The target was a DUF4828 domain-containing protein from Agrilactobacillus, possibly a single domain of it. Its binding site spanned strands and loops, mixing acidic, basic and hydrophobic side chains.

Target sequence: MADLFKHSIRWLNDRSQRRKIKRHAKVVENVEPDFSTIFQGKWAFVDPHTKKEHHMVINEQLKIVIDGKLLDGHIIGLSSDLLTFLDHYGFQLKIFAQDFHPAKIYDESSGETYEISDKN

The starting design was a helical minibinder of 79 residues: SAEEIFEELKEFIDILYERASGGDRERVKELQDELERNRFSNAREIIRKIRRFLFLQGDEDREEELEILEEIEAEFEAQ

Backbone model:
Amino acid sequence: MADLFKHSIRWLNDRSQRRKIKRHAKVVENVEPDFSTIFQGKWAFVDPHTKKEHHMVINEQLKIVIDGKLLDGHIIGLSSDLLTFLDHYGFQLKIFAQDFHPAKIYDESSGETYEISDKN
Amino acid sequence: SAEEIFEELKEFIDILYERASGGDRERVKELQDELERNRFSNAREIIRKIRRFLFLQGDEDREEELEILEEIEAEFEAQ
Repeated sequence: MADLFKHSIRWLNDRSQRRKIKRHAKVVENVEPDFSTIFQGKWAFVDPHTKKEHHMVINEQLKIVIDGKLLDGHIIGLSSDLLTFLDHYGFQLKIFAQDFHPAKIYDESSGETYEISDKN
Repeated sequence: SAEEIFEELKEFIDILYERASGGDRERVKELQDELERNRFSNAREIIRKIRRFLFLQGDEDREEELEILEEIEAEFEAQ
């Protein structure tokens, strides 16, 4: 089931050149998948303690800006369903994606989980 | 002493409570109560939660408050 797109491409190409596999065209460059586009954008969440809505921007360099203030730290992990940020004090912020769309934030520093909304 | 540092943290949180309104005031009250309940045992955890609260509060007064909090934290670390 994995690699359905690769199988589909091979099936389409095999229609005329069944025995010929283009090894040169099949060379997989050693490039990590770019999962950053899943997380880039403008997001919102509500702090359940204060009831305040906060606006989070994740830019092209994966900098995280909340309410116009840069979160101090750096990215330590990026996959199709998780962005892990390490803050300056050594605690993680985890942004979980579902169906290629950010859904939740876990803030280890406060112990809080926030629900992400897609409000422009 | 540890008691003096605890009282400094308690006074700092009391100031945050007096200055806060709406949901911010409710959050500070929660942290205030948690500190009173646990005293010294969770002081570092409370400092972390206050730091995040100040970040999310989002105004320029945050810098002064963060500096005071850092000084209190350093005093705890010197114990």

All structures and binding effects described here were computed rather than measured. Each step introduced mutations into the template, meaning the best design up to that point. Target residues are labelled as such, and all others belong to the binder.

## Step 1: E30D, R52A

E30, in helix 2, hydrogen-bonded to target H49, while R52, in helix 3, formed salt bridges with target D87 and D107. There was reason to expect weaker binding from E30D with R52A. No reliable complex emerged, plausibly because alanine cannot pair with acidic residues, although E30D may have contributed.

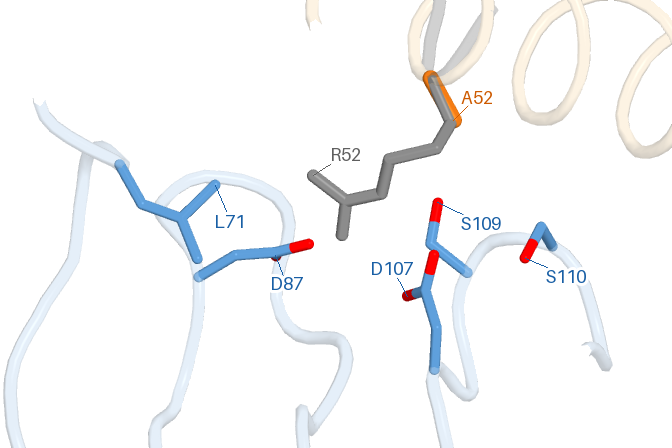
R52A near target D87 and D107, with the old side chain in gray, the new one in orange and target residues in blue. These views use one predicted model apiece and draw its polar contacts as dashes; the text follows the consensus of the predictions, so the two can differ.

## Step 2: E30D, R48K, R52I, L56F

E30 and R52 changed again, along with R48 and L56 in helix 3. R48 lay against target F91 and hydrogen-bonded to the backbone of target S109, and L56 touched target H54. The binder carrying these mutations was predicted to underperform the template. Its placement was uncertain, and losing the charge of R52 was one possible cause.

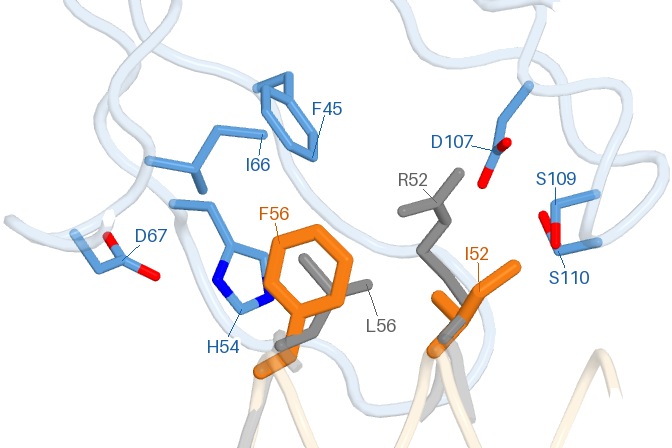
R52I and L56F near target F45, H54, I66 and D107.

## Step 3: R27E, R52N

R27, in helix 2, rested on target H49 and T50, and R52 paired with the target's aspartates. With R27E and R52N, predicted affinity decreased. The model found no convincing bound arrangement, perhaps because neither glutamate nor asparagine can offset the site's acidic groups.

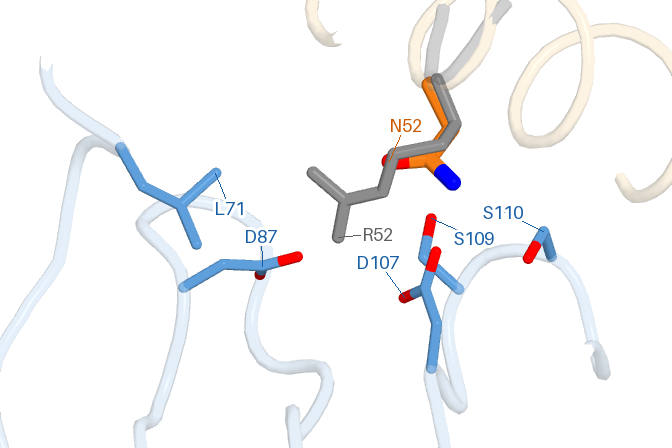
R52N beside target L71, D87 and D107.

## Step 4: R27Y, R48K, R51Y, F55S

Besides R27 and R48, this step replaced R51, which leaned on target Y89, and F55, which nestled among target I66, K69, L70 and L71. Both sat in helix 3. The model suggested that the mutations left affinity lower than before. New contacts could not be trusted, but a small, polar serine probably filled the phenylalanine's place poorly.

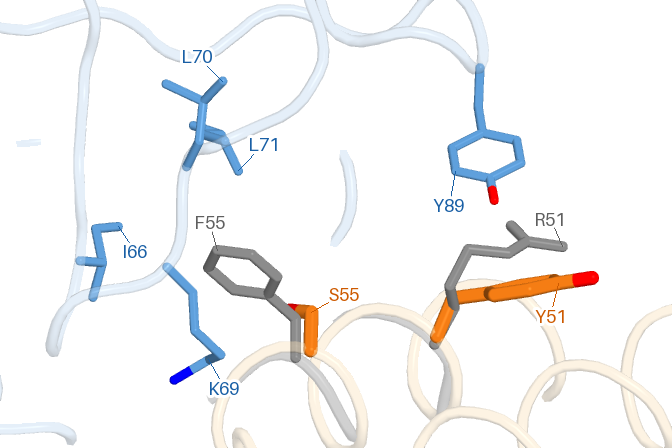
F55S and R51Y near target I66, L71 and Y89.

## Step 5: D24N

D24, in helix 2, formed a salt bridge with target K52. D24N was expected to make binding weaker, and no dependable complex was obtained. Asparagine keeps aspartate's size without its charge, so the starting design apparently relied on that attraction.

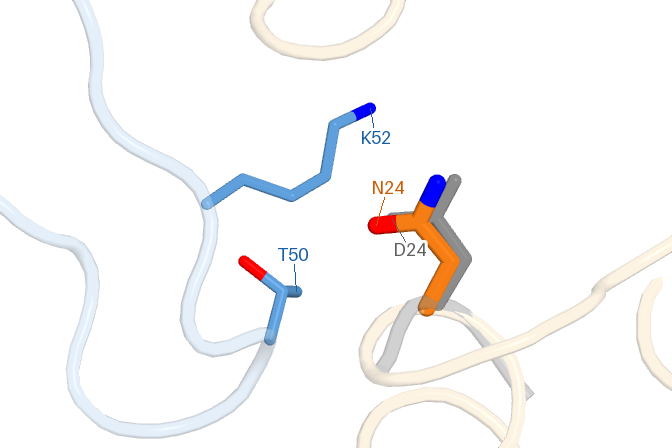
D24N beside target T50 and K52.

## Step 6: K29R, R51I

K29, in helix 2, had no lasting target contact, while R51 lay on target Y89. The binder carrying K29R and R51I outperformed the template in predicted binding and replaced it.

I51 still met target Y89, but the binder shifted. R27 left target H49 and T50 for target S110 and the backbone of target S109, E30 lost its hydrogen bond, and E45 reached target F91. A compact hydrocarbon may suit the tyrosine ring better than a flexible, charged arginine, though neither mutation was tested alone.

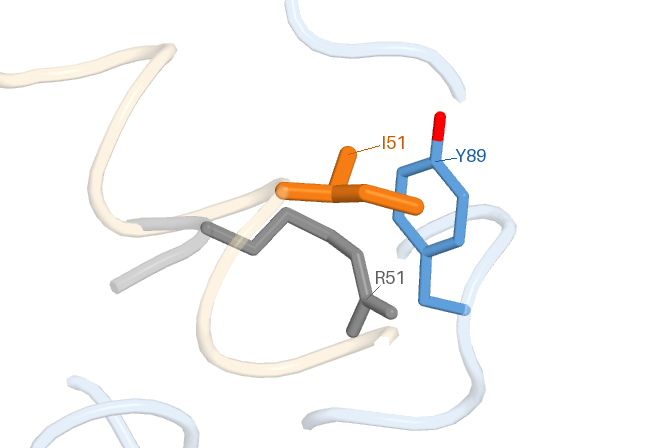
R51I beside target Y89.

## Step 7: D24Y, E45G, F55Y

D24 paired with target K52, E45 in helix 3 touched target F91, and F55 occupied the patch around target I66 and L71. With D24Y, E45G and F55Y, predicted affinity fell sharply, and the binder could not be placed reliably. Possible costs included the lost charge, a helix loosened by glycine and a hydroxyl pushed into nonpolar surroundings.

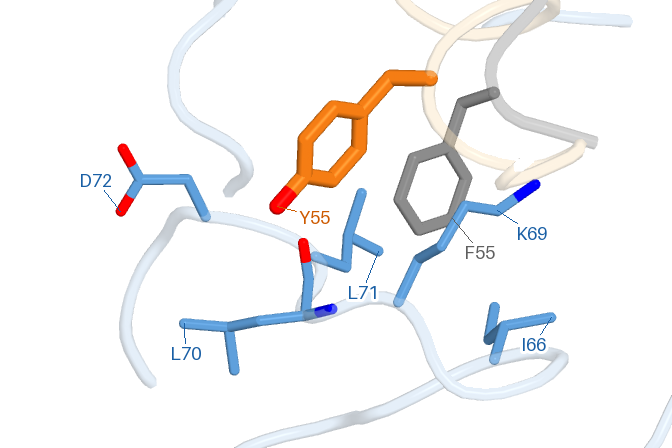
F55Y among target I66, K69, L70 and L71.

## Step 8: L56M

L56 rested against target H54. The model suggested that L56M left affinity higher than before, and the mutation was kept. M56 retained that contact and also reached target F45 and I66. Its longer, unbranched side chain probably fitted hydrophobic strand surface that leucine could not reach.

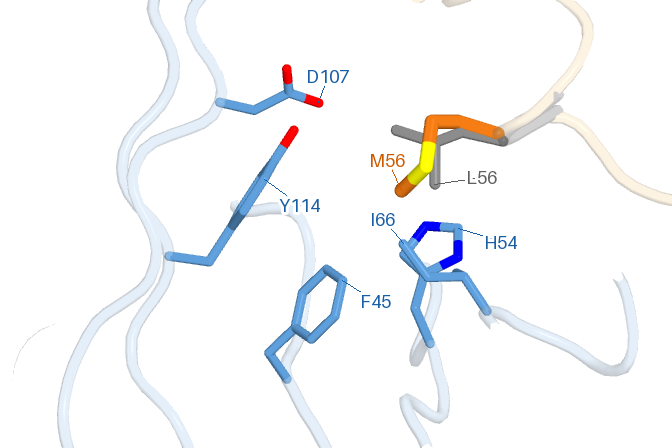
L56M near target F45, H54 and I66.

## Step 9: E45K, K49S, D59L

In helix 3, E45 now only grazed target F91, while K49 lay against it. D59, in a loop, brushed target K69. There was reason to expect much weaker binding from these mutations together. No trustworthy complex resulted; one possibility was that serine could not cover the aromatic ring as lysine's long chain had.

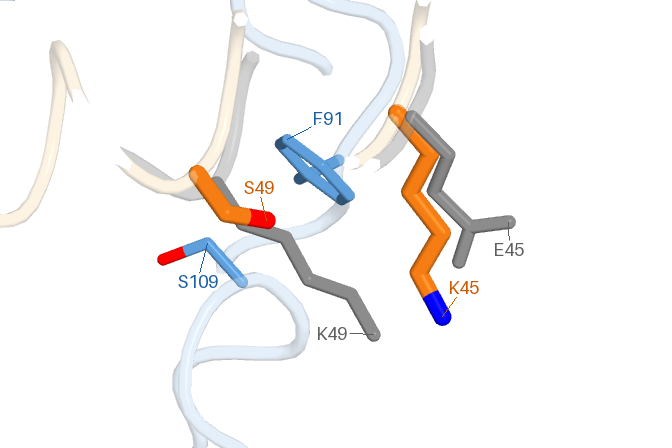
K49S and E45K near target F91 and S109.

## Step 10: N38G, E45K, R48K, E73L

N38 in helix 2 and E73 in helix 4 had no persistent target partners, and E45 skimmed target F91. R48 touched target Y89 and F91 and hydrogen-bonded to the former's backbone. The mutated binder was predicted to outperform the template and took its place.

K48 kept the aromatic contacts without the hydrogen bond, K45 remained peripheral, and G38 made no contact. L73 settled against target Y89, to which E70 gained a hydrogen bond. Target K52 exchanged its salt bridge with D24 for a backbone hydrogen bond with Q57. Added cover for target Y89 may have helped, and E45K and R48K were evidently tolerable in this company.

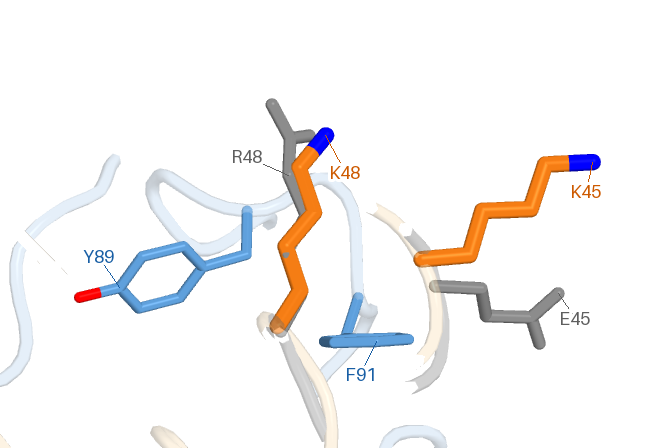
R48K and E45K near target Y89 and F91.

## Step 11: E8R, S21E, E63N

E8 in helix 1, S21 in a loop and E63 in helix 4 all lacked stable target contacts. With E8R, S21E and E63N, predicted affinity increased, and all were carried forward.

The new residues also stayed off the target. D24 regained target K52 as Q57 lost its hydrogen bond, and R52 and L73 lost contact with target Y89. These changes did not readily explain the gain.

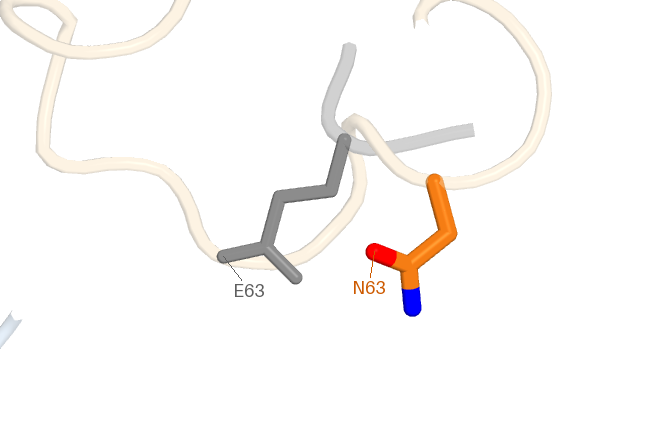
E63N, with no target residue near enough to draw.

## Step 12: D24F, R27K, K48L, F55E

D24 paired with target K52, R27 met target S109 and S110, K48 covered target Y89 and F91, and F55 filled its hydrophobic patch. The model suggested that these mutations left affinity far lower, with no clear binding position. Placing glutamate's charge against target I66 and L71 was a likely contributor.

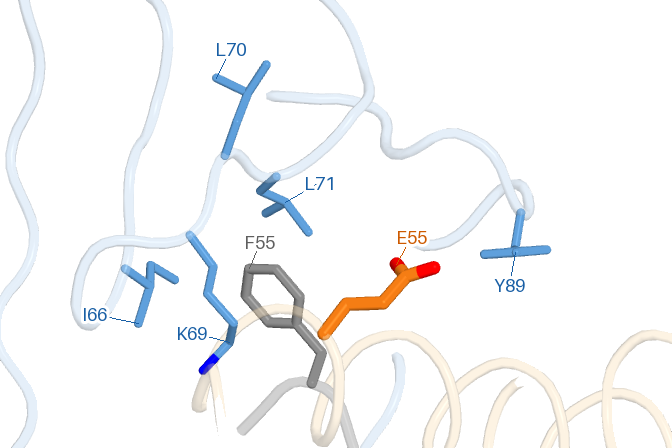
F55E among target I66, K69, L70 and L71.

## Step 13: D24E, R27H, R52F, E70L

D24 and R27 had those same partners, and E70, in helix 4, hydrogen-bonded to target Y89. R52 bridged target D87 and D107 while lying along target L71, F91 and S109. The mutations were expected to make binding much weaker. The complex was too uncertain to read, but phenylalanine could presumably imitate only arginine's packing, without its charge pairing.

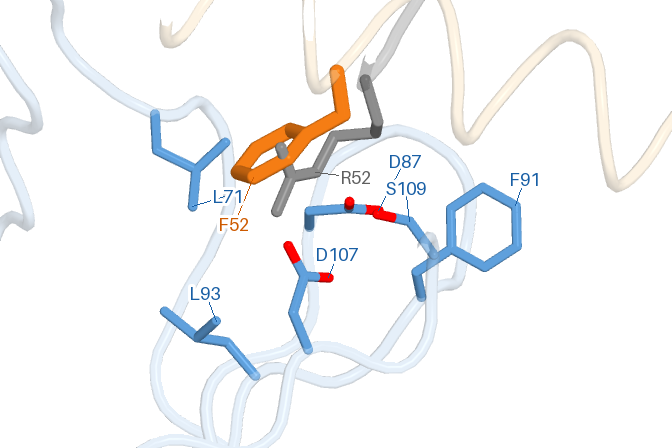
R52F near target L71, D87, F91 and D107.

## Step 14: L9V, D24N, R39G

L9 in helix 1 and R39 in a loop had no regular target contact, while D24 paired with target K52. The binder carrying L9V, D24N and R39G roughly matched the template in predicted binding and was not adopted.

N24 only brushed target T50, while R27 gained target H49 and E112. In contrast to step 5, the salt bridge seemed dispensable, perhaps because other contacts now compensated.

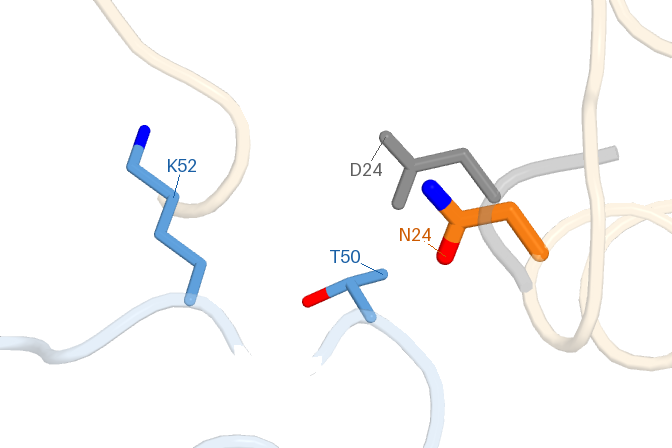
D24N near target T50 and K52.

## Step 15: R27A, K45L, Q57V, D59V

R27 engaged target S109 and S110, K45 grazed target F91, Q57 in helix 3 grazed target K52, and D59 had no consistent partner. With these mutations, predicted affinity decreased.

A27 lost hold of the target, while V57 and V59 changed little. L45 now packed against target F91 and E70 against target Y89, but the missing arginine may have outweighed those gains.

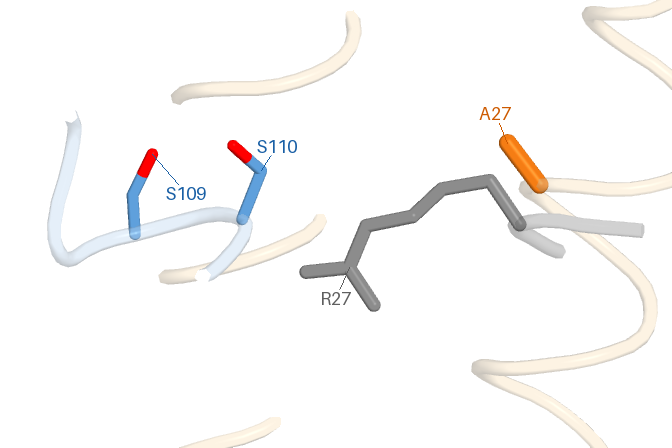
R27A near target S109 and S110.

## Step 16: R27S, K48I, I51V, E70F

R27 hydrogen-bonded to the backbone of target S109, while K48, I51 and E70 gathered around target Y89. The model suggested that replacing them this way left affinity much lower, and it gave no credible complex. Losing hydrogen bonds while reshaping the surface around the tyrosine may have spoiled the fit.

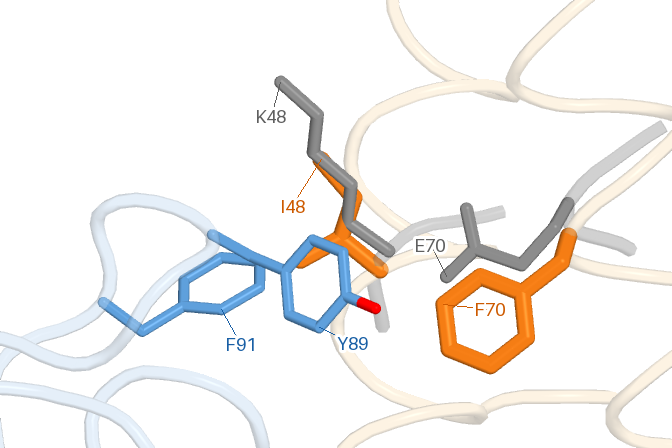
K48I and E70F near target Y89 and F91.

## Step 17: E67P

E67, in helix 4, made no sustained target contact. E67P was expected to make binding neither appreciably stronger nor weaker, so the template stayed. P67 made no contact either. Proline often disrupts helices, but this position apparently tolerated it.

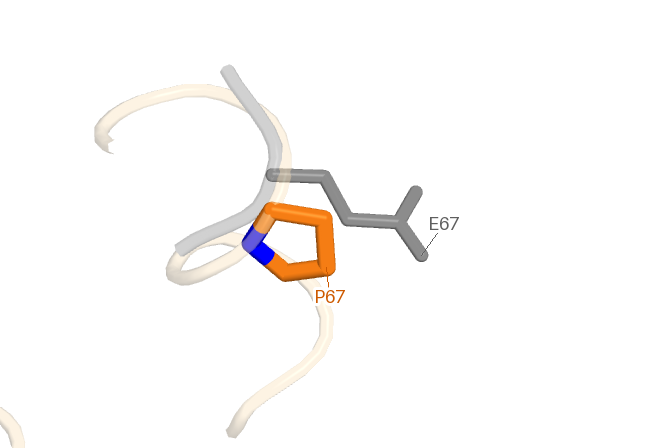
E67P, with no target residue close enough to appear.

## Step 18: F12L, E26P, L69A

F12, E26 and L69, in helices 1, 2 and 4 respectively, had no stable target partners. The binder carrying F12L, E26P and L69A was predicted to outperform the template and succeeded it.

None of the new residues engaged the target. R27 gained target H49 and E112, and R52 regained target Y89, while the D24 salt bridge and E70 hydrogen bond disappeared. The helices may have settled differently, but the contacts offered no direct explanation.

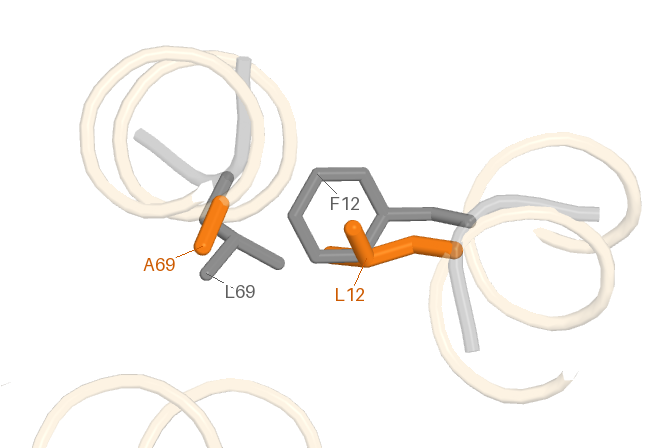
F12L and L69A, with no target residue within drawing range.

## Step 19: R52K, F55A, L73V

R52 bridged target D87 and D107, F55 sat against target I66 and L71, and L73 once more touched target Y89. With R52K, F55A and L73V, predicted affinity dropped steeply, and no reliable placement remained. Lysine keeps the charge but lacks arginine's broad hydrogen-bonding group, and the other mutations removed nonpolar bulk, so any of them could have contributed.

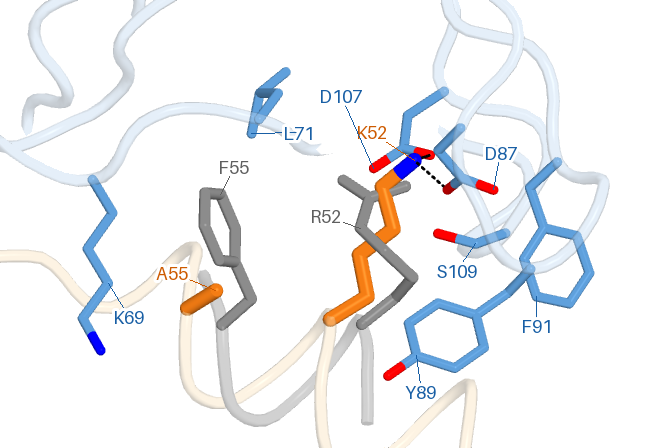
R52K and F55A near target L71, D87, F91 and D107.

## The final design and what the target favored

The best design came from step 18 and was predicted to bind far better than the start, with a confidently modelled interface. It carried E8R, F12L, S21E, E26P, K29R, N38G, E45K, R48K, R51I, L56M, E63N, L69A and E73L.

Final sequence: SAEEIFERLKELIDILYERAEGGDRPRVRELQDELERGRFSNARKIIKKIIRFLFMQGDEDRNEELEIAEEILAEFEAQ

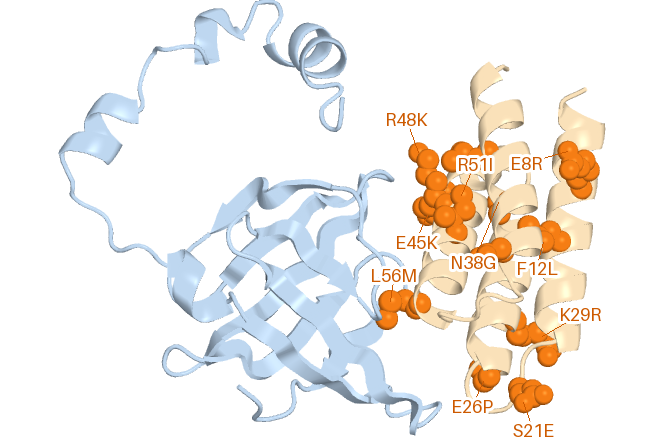
The final complex, with the target in pale blue, the binder in pale orange and side chains that differ from the start as orange spheres.

The predictions favored an interface built on helix 3, with arginine at position 52 facing target D87 and D107, and phenylalanine at 55 among target I66, K69, L70 and L71. Every variant replacing either fared worse, although each also carried other mutations. Methionine at 56, reaching target F45, H54 and I66, was the only predicted gain traced to a single mutation.

Around target Y89 and F91, the predictions favored hydrocarbon surface, supplied by I51, L73 and the long chains of K48 and K49. In helix 2 they favored arginine at 27, which ended with salt bridges to target D47 and E112 and a hydrogen bond to target H49. The pairing of D24 with target K52 appeared to matter at first but was absent by the end.

Some gains came from outside the interface, without a clear explanation. Within it, the predictions argued against giving up the arginines at 27 and 52, and against putting small, polar or charged side chains at 55, where the target offered a largely hydrophobic surface.